A phenylalanine on a helix gives this site an aromatic landmark among several lysines and an arginine. It belongs to the ribonuclease P protein component of a Thiotrichaceae bacterium, and the binder was a nanobody. All structures and outcomes here come from a predictive model, and real binding may differ.

Target sequence: MSLLKEIYSREYRLTKPQEFQFVFQKARKIPSRDHTILVRENDLGYPRLGLIVSKKCSKLAVERNRFKRVVRERFRREKDRIGGYDVLVIARPGLAKKDNTRLDSALERLWTTLAT

Starting nanobody: QVQLQESGGGLVQAGGSLRLSCAVSGIPGGLYNLYWYRQAPGKQRELVAIILSDGIIGYADSAKGRFTISRDNTKNTVYLQMDNLKPEDTAVYYCNADDGIGDYWGQGTQVTVSS

Backbone model:
Amino acid sequence: MSLLKEIYSREYRLTKPQEFQFVFQKARKIPSRDHTILVRENDLGYPRLGLIVSKKCSKLAVERNRFKRVVRERFRREKDRIGGYDVLVIARPGLAKKDNTRLDSALERLWTTLAT
Amino acid sequence: QVQLQESGGGLVQAGGSLRLSCAVSGIPGGLYNLYWYRQAPGKQRELVAIILSDGIIGYADSAKGRFTISRDNTKNTVYLQMDNLKPEDTAVYYCNADDGIGDYWGQGTQVTVSS
């Protein structure tokens, strides 16, 4: 339990405005039907994940938290494959009704694109 | 039916300013993420500026410090104020919006900066 939380510790997270701005400055948009996904190479040798899920995307906190959980869990599993990328996953408005399988499937293309 | 209409492009001397507008219809104000892109001849389309539905704003390096994105939800319009323009800013500028249902593009507006 604690080892899994350590794998997704603060060093793997983008949470501050300056960190989002870093991604925006040279972002590449990864095609996705369900999300806006922006990526930028970093010099860290390991990936970081930022999530933007506003109340305008879903009024229900349970739906926003489920989205965050699905993305974070998949990132935790894939991070050793993808190297030094900062990844910003932005929930599109109206996302809240997507089931976990569809959310996870959209993320598979992201990880596959960044692998190598 | 969602439509995006850019305006405000034109010819301007280096050092000048322009304000681009993206008028959005078919989506309620504030319920979409909006992106300004540009594409110069023979180059790939590149991100310029972002304004998210929650108000988070971001800029590409080429725009930071010179361009300002803003949104007027009552007019359902997003603006790109471009100051201190340079010849390398010459491009077709596109607005792009997403609302969780679709990914929508305007027709583009030409910006030409003369040296």
């Amino acid at each position: 339990m604690s080892l899994l939380k350590e794998i997704y510790s603060r060093e793997y997270r983008l949470t501050k405005p300056q960190e989002f701005q870093f991604v925006f400055q040279k972002a590449r948009k990864i095609p996705s039907r369900d999300h806006t996904i922006l990526v930028r190479e970093n010099d860290l040798g390991y990936p970081r994940l930022g999530l933007i899920v506003s109340k305008k995307c879903s009024k229900l906190a349970v739906e926003r938290n489920r989205f965050k959980r699905v993305v974070r869990e998949r990132f935790r599993r894939e991070k050793d494959r993808i190297g030094g990328y900062d990844v910003l996953v932005i929930a599109r408005p109206g996302l809240a009704k997507k089931d976990n399988t569809r959310l996870d499937s959209a993320l598979e293309r992201l990880w596959t694109t960044l692998a190598t | 039916q969602v439509q995006l209409q850019e305006s405000g492009g034109g010819l301007v001397q280096a050092g000048g300013s322009l304000r681009l507008s993206c008028a959005v219809s078919g989506i309620p104000g504030g319920l979409y993420n909006l992106y300004w892109y540009r594409q110069a001849p023979g180059k790939q389309r590149e991100l310029v500026a972002i304004i998210l539905s929650d108000g988070i704003i971001g800029y590409a390096d080429s725009a930071k410090g010179r361009f300002t994105i803003s949104r007027d939800n009552t007019k359902n319009t997003v603006y790109l104020q471009m100051d201190n323009l340079k010849p390398e800013d010459t491009a077709v500028y596109y607005c792009n919006a997403d609302d969780g249902i679709g990914d929508y593009w305007g027709q583009g507006t030409q910006v030409t900066v003369s040296s």

Numbering runs sequentially along each chain, without an antibody scheme. Mutations always refer to the binder.

## Step 1: D98Y

D98Y was predicted to be very harmful. In CDR3, Asp98 had formed a salt bridge with target Arg92 and a hydrogen bond with target Thr36. The variant could not be placed reliably, so lost charge and added bulk were both possible causes.

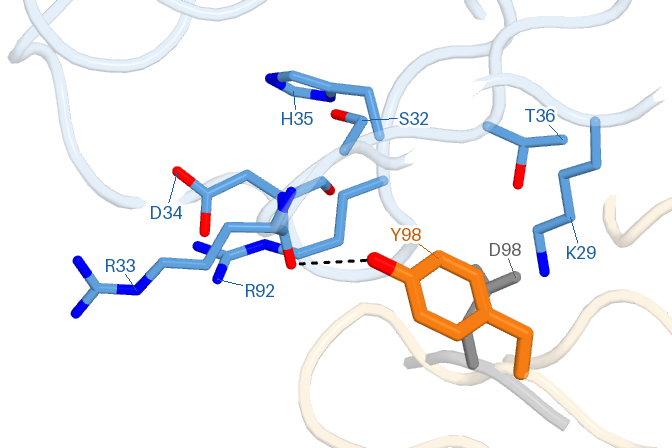
D98Y near target Lys29, Thr36 and Arg92, with the old side chain gray, the new one orange and target residues blue. In every panel, a dashed line is a polar contact in that particular model; the text counts only contacts that most of the models share.

## Step 2: S53R+D98N

S53R+D98N came out far behind in the prediction, with no trustworthy binding pose. Ser53 in CDR2 had lain against target Lys56, where arginine could bring like charges together. Asparagine kept the size of Asp98 but removed its charge. Either change could have been responsible.

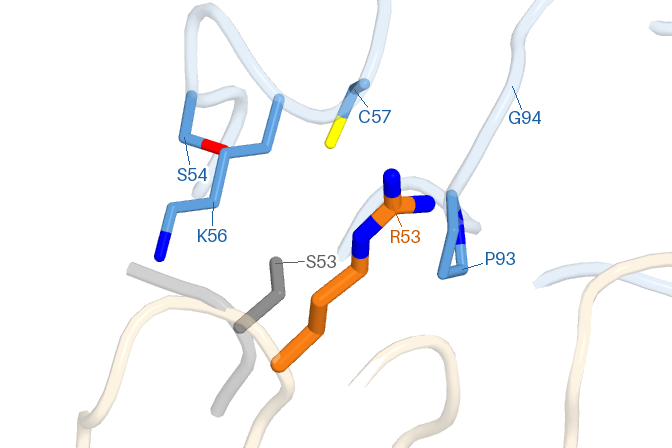
S53R near target Ser54, Lys56 and Pro93.

## Step 3: L31D

L31D was predicted to improve binding. Leu31 in CDR1 had simply rested against target Lys56, whereas aspartate formed a salt bridge with it. The charge pairing apparently outweighed the loss of a backbone hydrogen bond between binder Ser53 and that lysine. This variant became the working design.

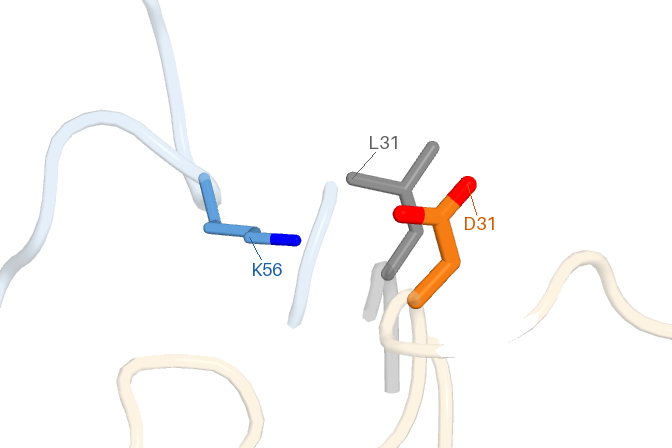
L31D beside target Lys56.

## Step 4: I57T+D98E

I57T+D98E was predicted to be harmless, though no advance, and was not kept. Glutamate reproduced Asp98's salt bridges with target Lys29 and Arg92 and its hydrogen bond to target Thr36, suggesting that charge mattered more than length here. Binder Asp103 lost its bridges to those basic residues, and CDR2 position 57 lost its backbone hydrogen bond to target Gln21.

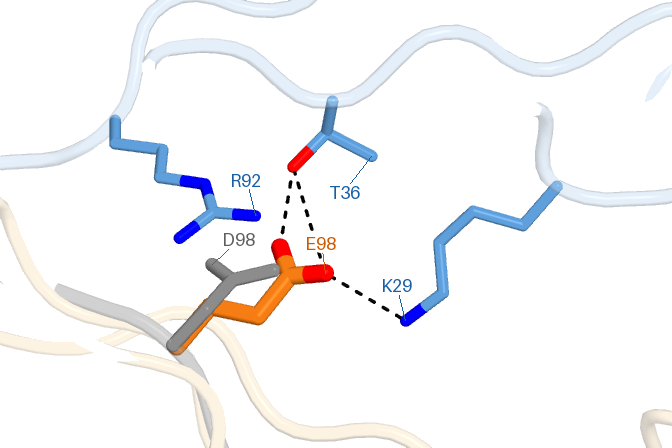
D98E with target Lys29, Thr36 and Arg92.

## Step 5: G58E+G100S

G58E+G100S gave a much poorer predicted binder. In CDR2, Glu58 pressed against target Phe24, which glycine had only grazed. Binder Ile56 lost its contacts with target Phe24 and Ile52, and framework Asp61 lost its backbone bond to target Gln25. In CDR3, Ser100 retained the backbone bond to target Pro93. Glutamate may have disturbed the nonpolar patch, although it was not tested alone.

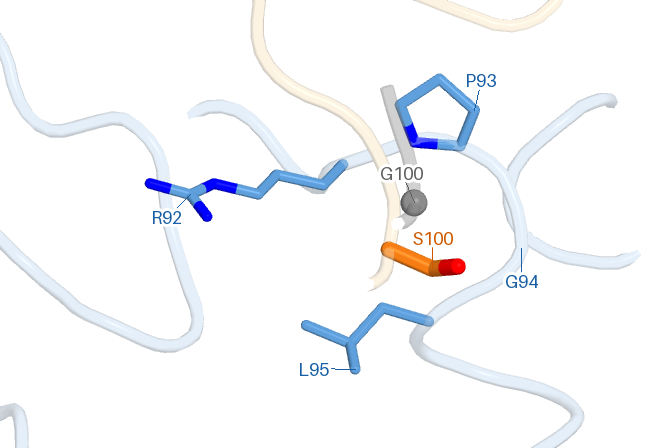
G100S near target Arg92, Pro93 and Gly94.

## Step 6: Y35F+I101D

Y35F+I101D came out ahead in the prediction and became the working design. Phe35 in CDR1 lay against target Thr36 as tyrosine had, and CDR3 position 101 made no lasting target contact before or after. The contacts did not explain the gain, though extra negative charge might suit this basic surface.

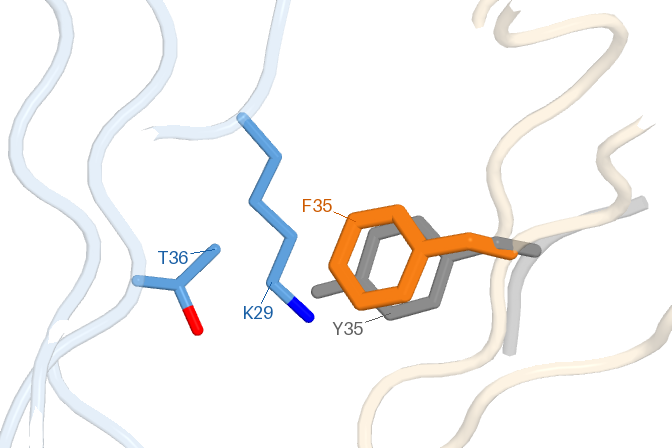
Y35F beside target Lys29 and Thr36.

## Step 7: I57T+G100Y

I57T+G100Y was predicted to impair binding severely. Position 57 again lost its backbone bond to target Gln21, and Tyr100 leaned on target Pro93 without glycine's backbone bond. Binder Asp61's bond to target Gln25 and binder Asp103's bridge to target Arg92 also disappeared.

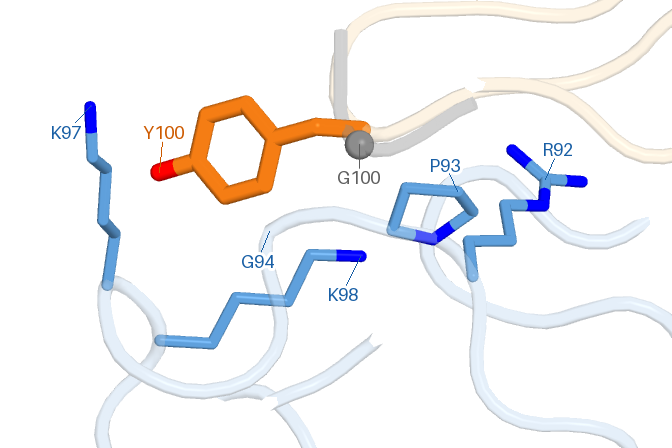
G100Y, from the paired variant, near target Arg92, Pro93 and Lys98.

## Step 8: G100Y

G100Y alone was predicted to be harmful, though less so than the pair. Tyr100 kept the backbone bond to target Pro93 and touched target Gly94, but binder Asp103 again lost target Arg92. Glycine may let CDR3 fit closely against this loop. The comparison also suggested that I57T carried a cost alongside Tyr100.

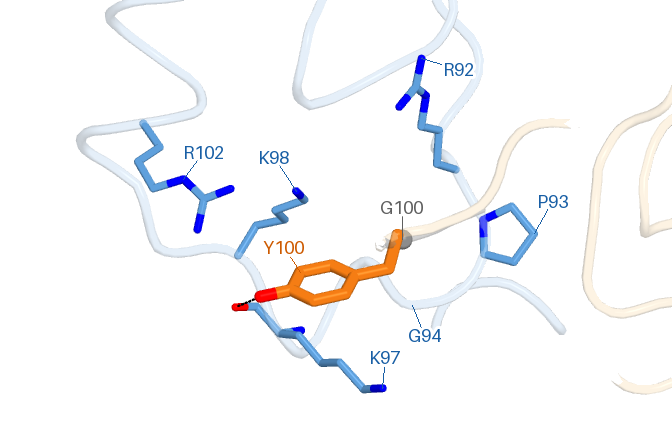
G100Y near target Arg92, Pro93 and Gly94.

## Step 9: N33D

N33D fell far behind in the prediction. Asn33 in CDR1 had only brushed the target around Thr36 and Arg92, and aspartate gained a salt bridge to that arginine. However, binder Asp98 lost its bond to target Thr36, Gly100 its bond to target Pro93, and Asp103 its bridge to target Arg92. Another acid so close to CDR3's own may have upset the network.

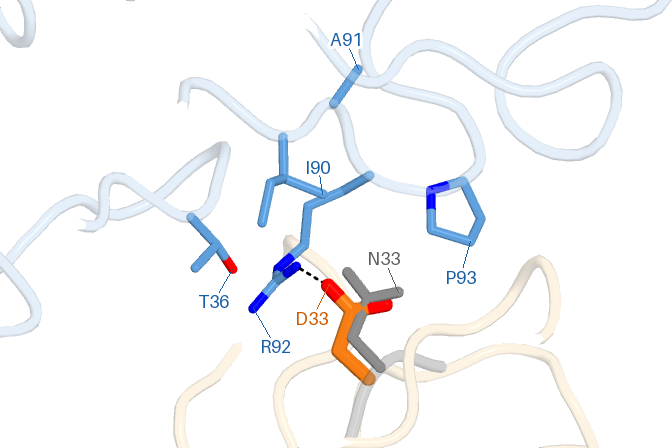
N33D among target Thr36, Arg92 and Pro93.

## Step 10: S53T+D54G

S53T+D54G was predicted to be helpful and became the working design. Thr53 kept serine's contact with target Lys56, reached target Pro93 and hydrogen-bonded to target Ser54. Gly54 largely gave up aspartate's contact with that serine, perhaps making room for the CDR2 turn to settle. Binder Gly100 traded its backbone bond to target Pro93 for one to target Lys98, and binder Asp103 lost its bridge to target Arg92.

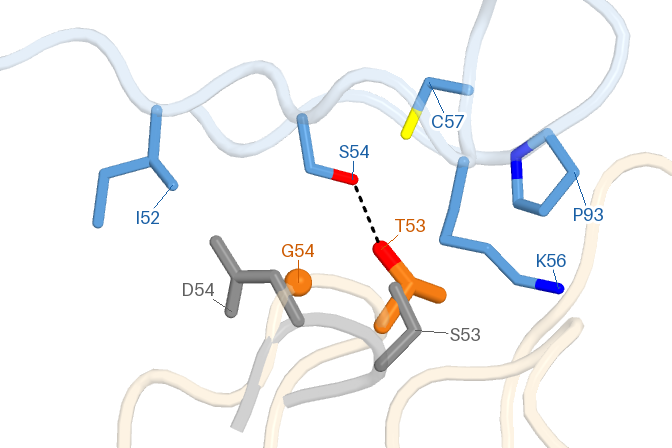
S53T+D54G near target Ser54, Lys56 and Pro93.

## Step 11: G54T+G58Q

Predicted binding was greatly impaired by G54T+G58Q. Both glycines had sat just within reach of the target, Gly54 by Ser54 and Gly58 by Gln21 and Phe24. Added side chains may have crowded these spots, but no dependable pose emerged to show it.

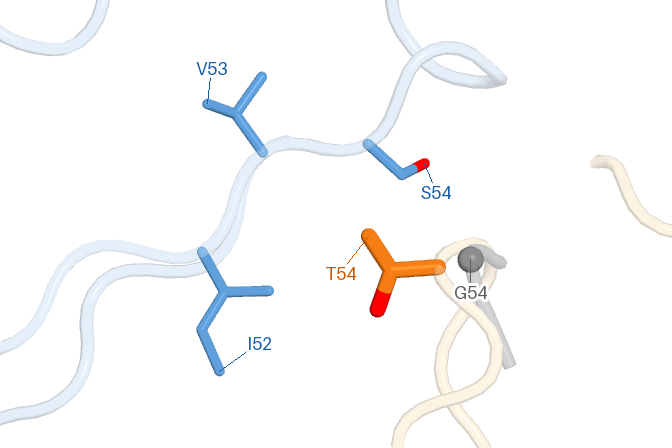
G54T, with the variant laid onto the earlier design's pose, near target Ile52, Val53 and Ser54.

## Step 12: L52V+G100A

L52V+G100A made a poorer predicted binder. Leu52 in CDR2 had spanned target Ile52 and Ile90, while the shorter valine reached only Ile90. Ala100 kept the backbone bond to target Lys98 and regained the one to target Pro93. Thinner hydrophobic packing was a plausible cause, though alanine could have contributed.

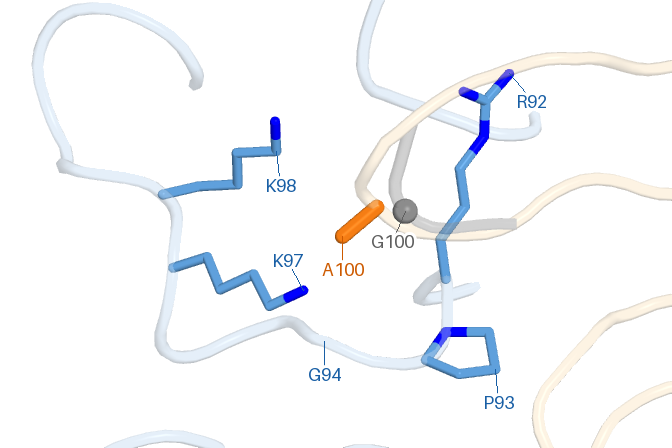
G100A near target Pro93, Gly94 and Lys98.

## Step 13: N33D+T53S

N33D+T53S was predicted to be strongly harmful. Asp33 preserved the hydrogen bond that Asn33 now made to target Thr36. Ser53 stayed against target Pro93 but lost the bond to target Ser54, exchanging its packing with target Lys56 for a backbone bond. Since N33D had already fared badly alone, serine's share was unclear.

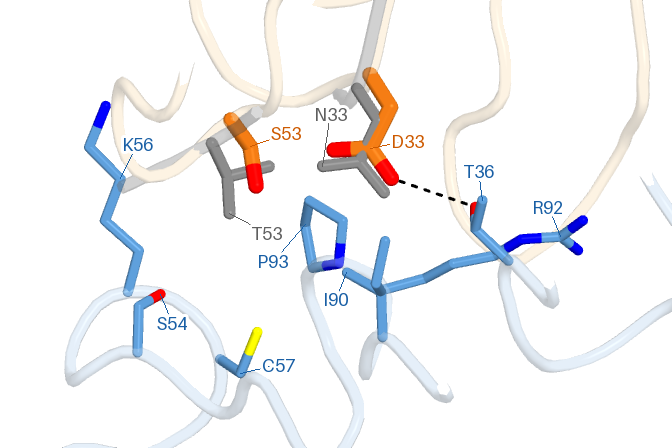
N33D+T53S near target Thr36, Ser54, Lys56 and Arg92.

## Step 14: F35Y+T53S

F35Y+T53S, which restored starting residues, came out far behind in the prediction. Tyr35 hydrogen-bonded to target Thr36 but lost the contact Phe35 now had with target Lys29, and binder Asn33 lost its own bond to Thr36. The hydroxyl may have competed for that partner. Ser53 also let go of target Ser54 and Lys56, so the cause could not be assigned.

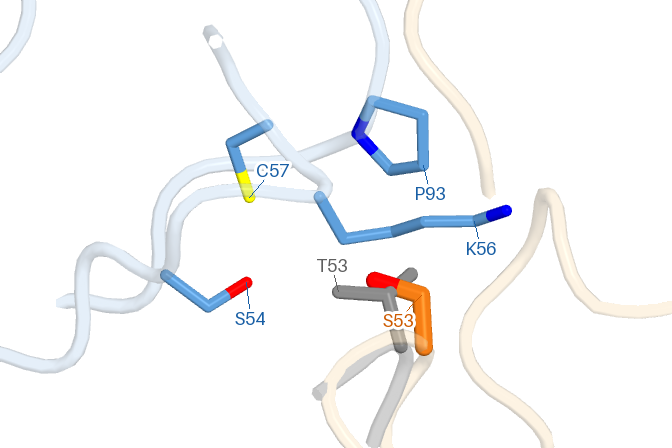
T53S near target Ser54, Lys56 and Pro93.

## Step 15: G30Y+I57N

G30Y+I57N yielded a far poorer predicted binder. Gly30 in CDR1 had skimmed target Lys56, while tyrosine found no stable partner. Asn57 kept the backbone bond to target Gln21. Binder Thr53 lost its bond to target Ser54, but the contacts offered little else to explain so large a drop.

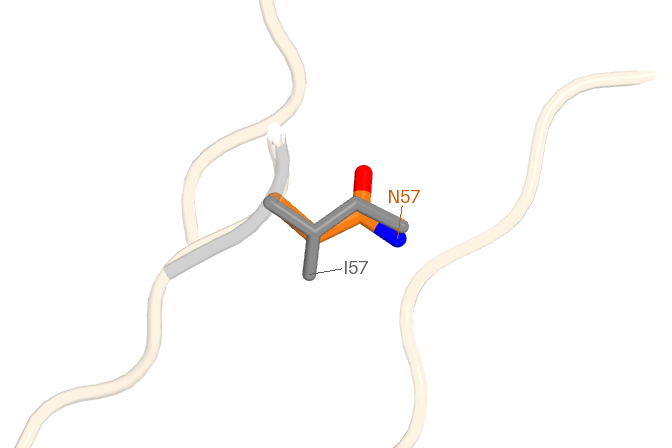
I57N, with no target residue close enough to be drawn.

## Step 16: N96W

N96W was predicted to impair binding sharply. Asn96 in CDR3 had hydrogen-bonded to target Lys29, whereas tryptophan merely lay against it, and binder Thr53 lost its bond to target Ser54. The large ring probably fitted this polar spot poorly.

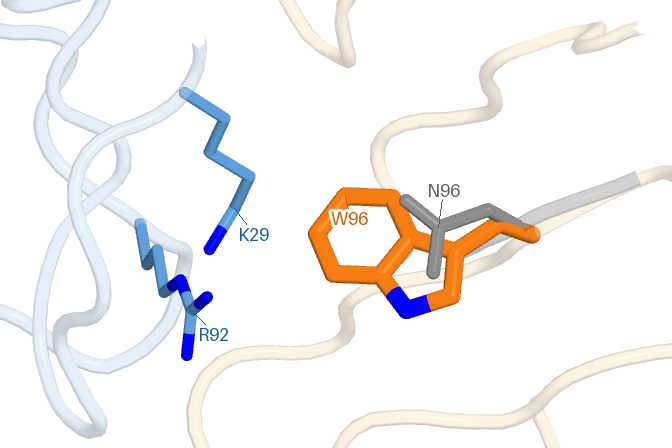
N96W beside target Lys29 and Arg92.

## Step 17: F35P+I56F

F35P+I56F was predicted to be very harmful, and no credible pose was found. Proline removed the ring that had met target Lys29 and Thr36 and may have distorted the binder's strand. Phenylalanine may have overfilled the space CDR2's Ile56 had occupied against target Phe24 and Ile52.

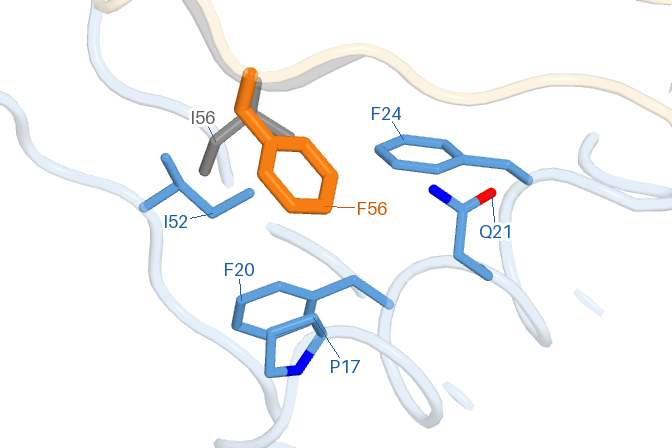
I56F near target Phe20, Phe24 and Ile52.

## What the target wants

The best design came from step 10 and carried L31D+Y35F+S53T+D54G+I101D. It was a far better predicted binder than the start, with a confidently modelled interface.

Final nanobody: QVQLQESGGGLVQAGGSLRLSCAVSGIPGGDYNLFWYRQAPGKQRELVAIILTGGIIGYADSAKGRFTISRDNTKNTVYLQMDNLKPEDTAVYYCNADDGDGDYWGQGTQVTVSS

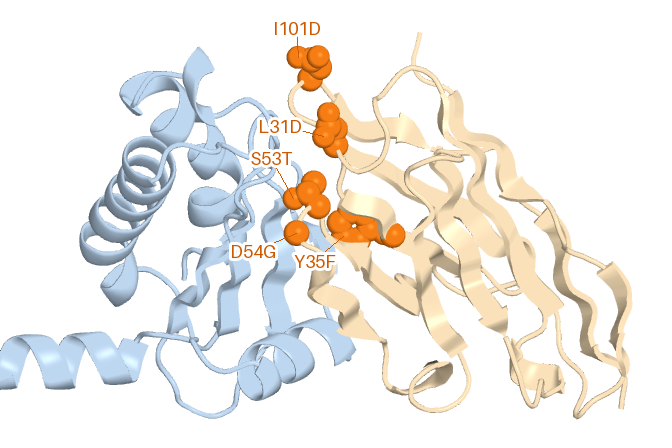
The final complex, with the target pale blue, the binder pale orange and side chains differing from the start as orange spheres.

The predictions favored well-placed acids: binder Asp31 facing target Lys56, and aspartate or glutamate at binder position 98 facing target Lys29 and Arg92. Binder Asp103 and Asn96 also engaged that Lys29. Around target Thr36, they favored neutral Asn33 with Phe35, though phenylalanine's contribution was never isolated.

The preferred design covered target Phe24, Ile52 and Ile90 with aliphatic Ile50, Leu52 and Ile56, while binder Ile57 and Asp61 held the target helix through backbone bonds. Binder Thr53 and Gly54 were favored together beside target Ser54.

The predictions argued against an acid at binder position 33, loss of the acid at 98, and bulky rings at 96 or 100. More tentatively, since the evidence came from paired mutations, they favored keeping the binder's glycines at 30, 54 and 58.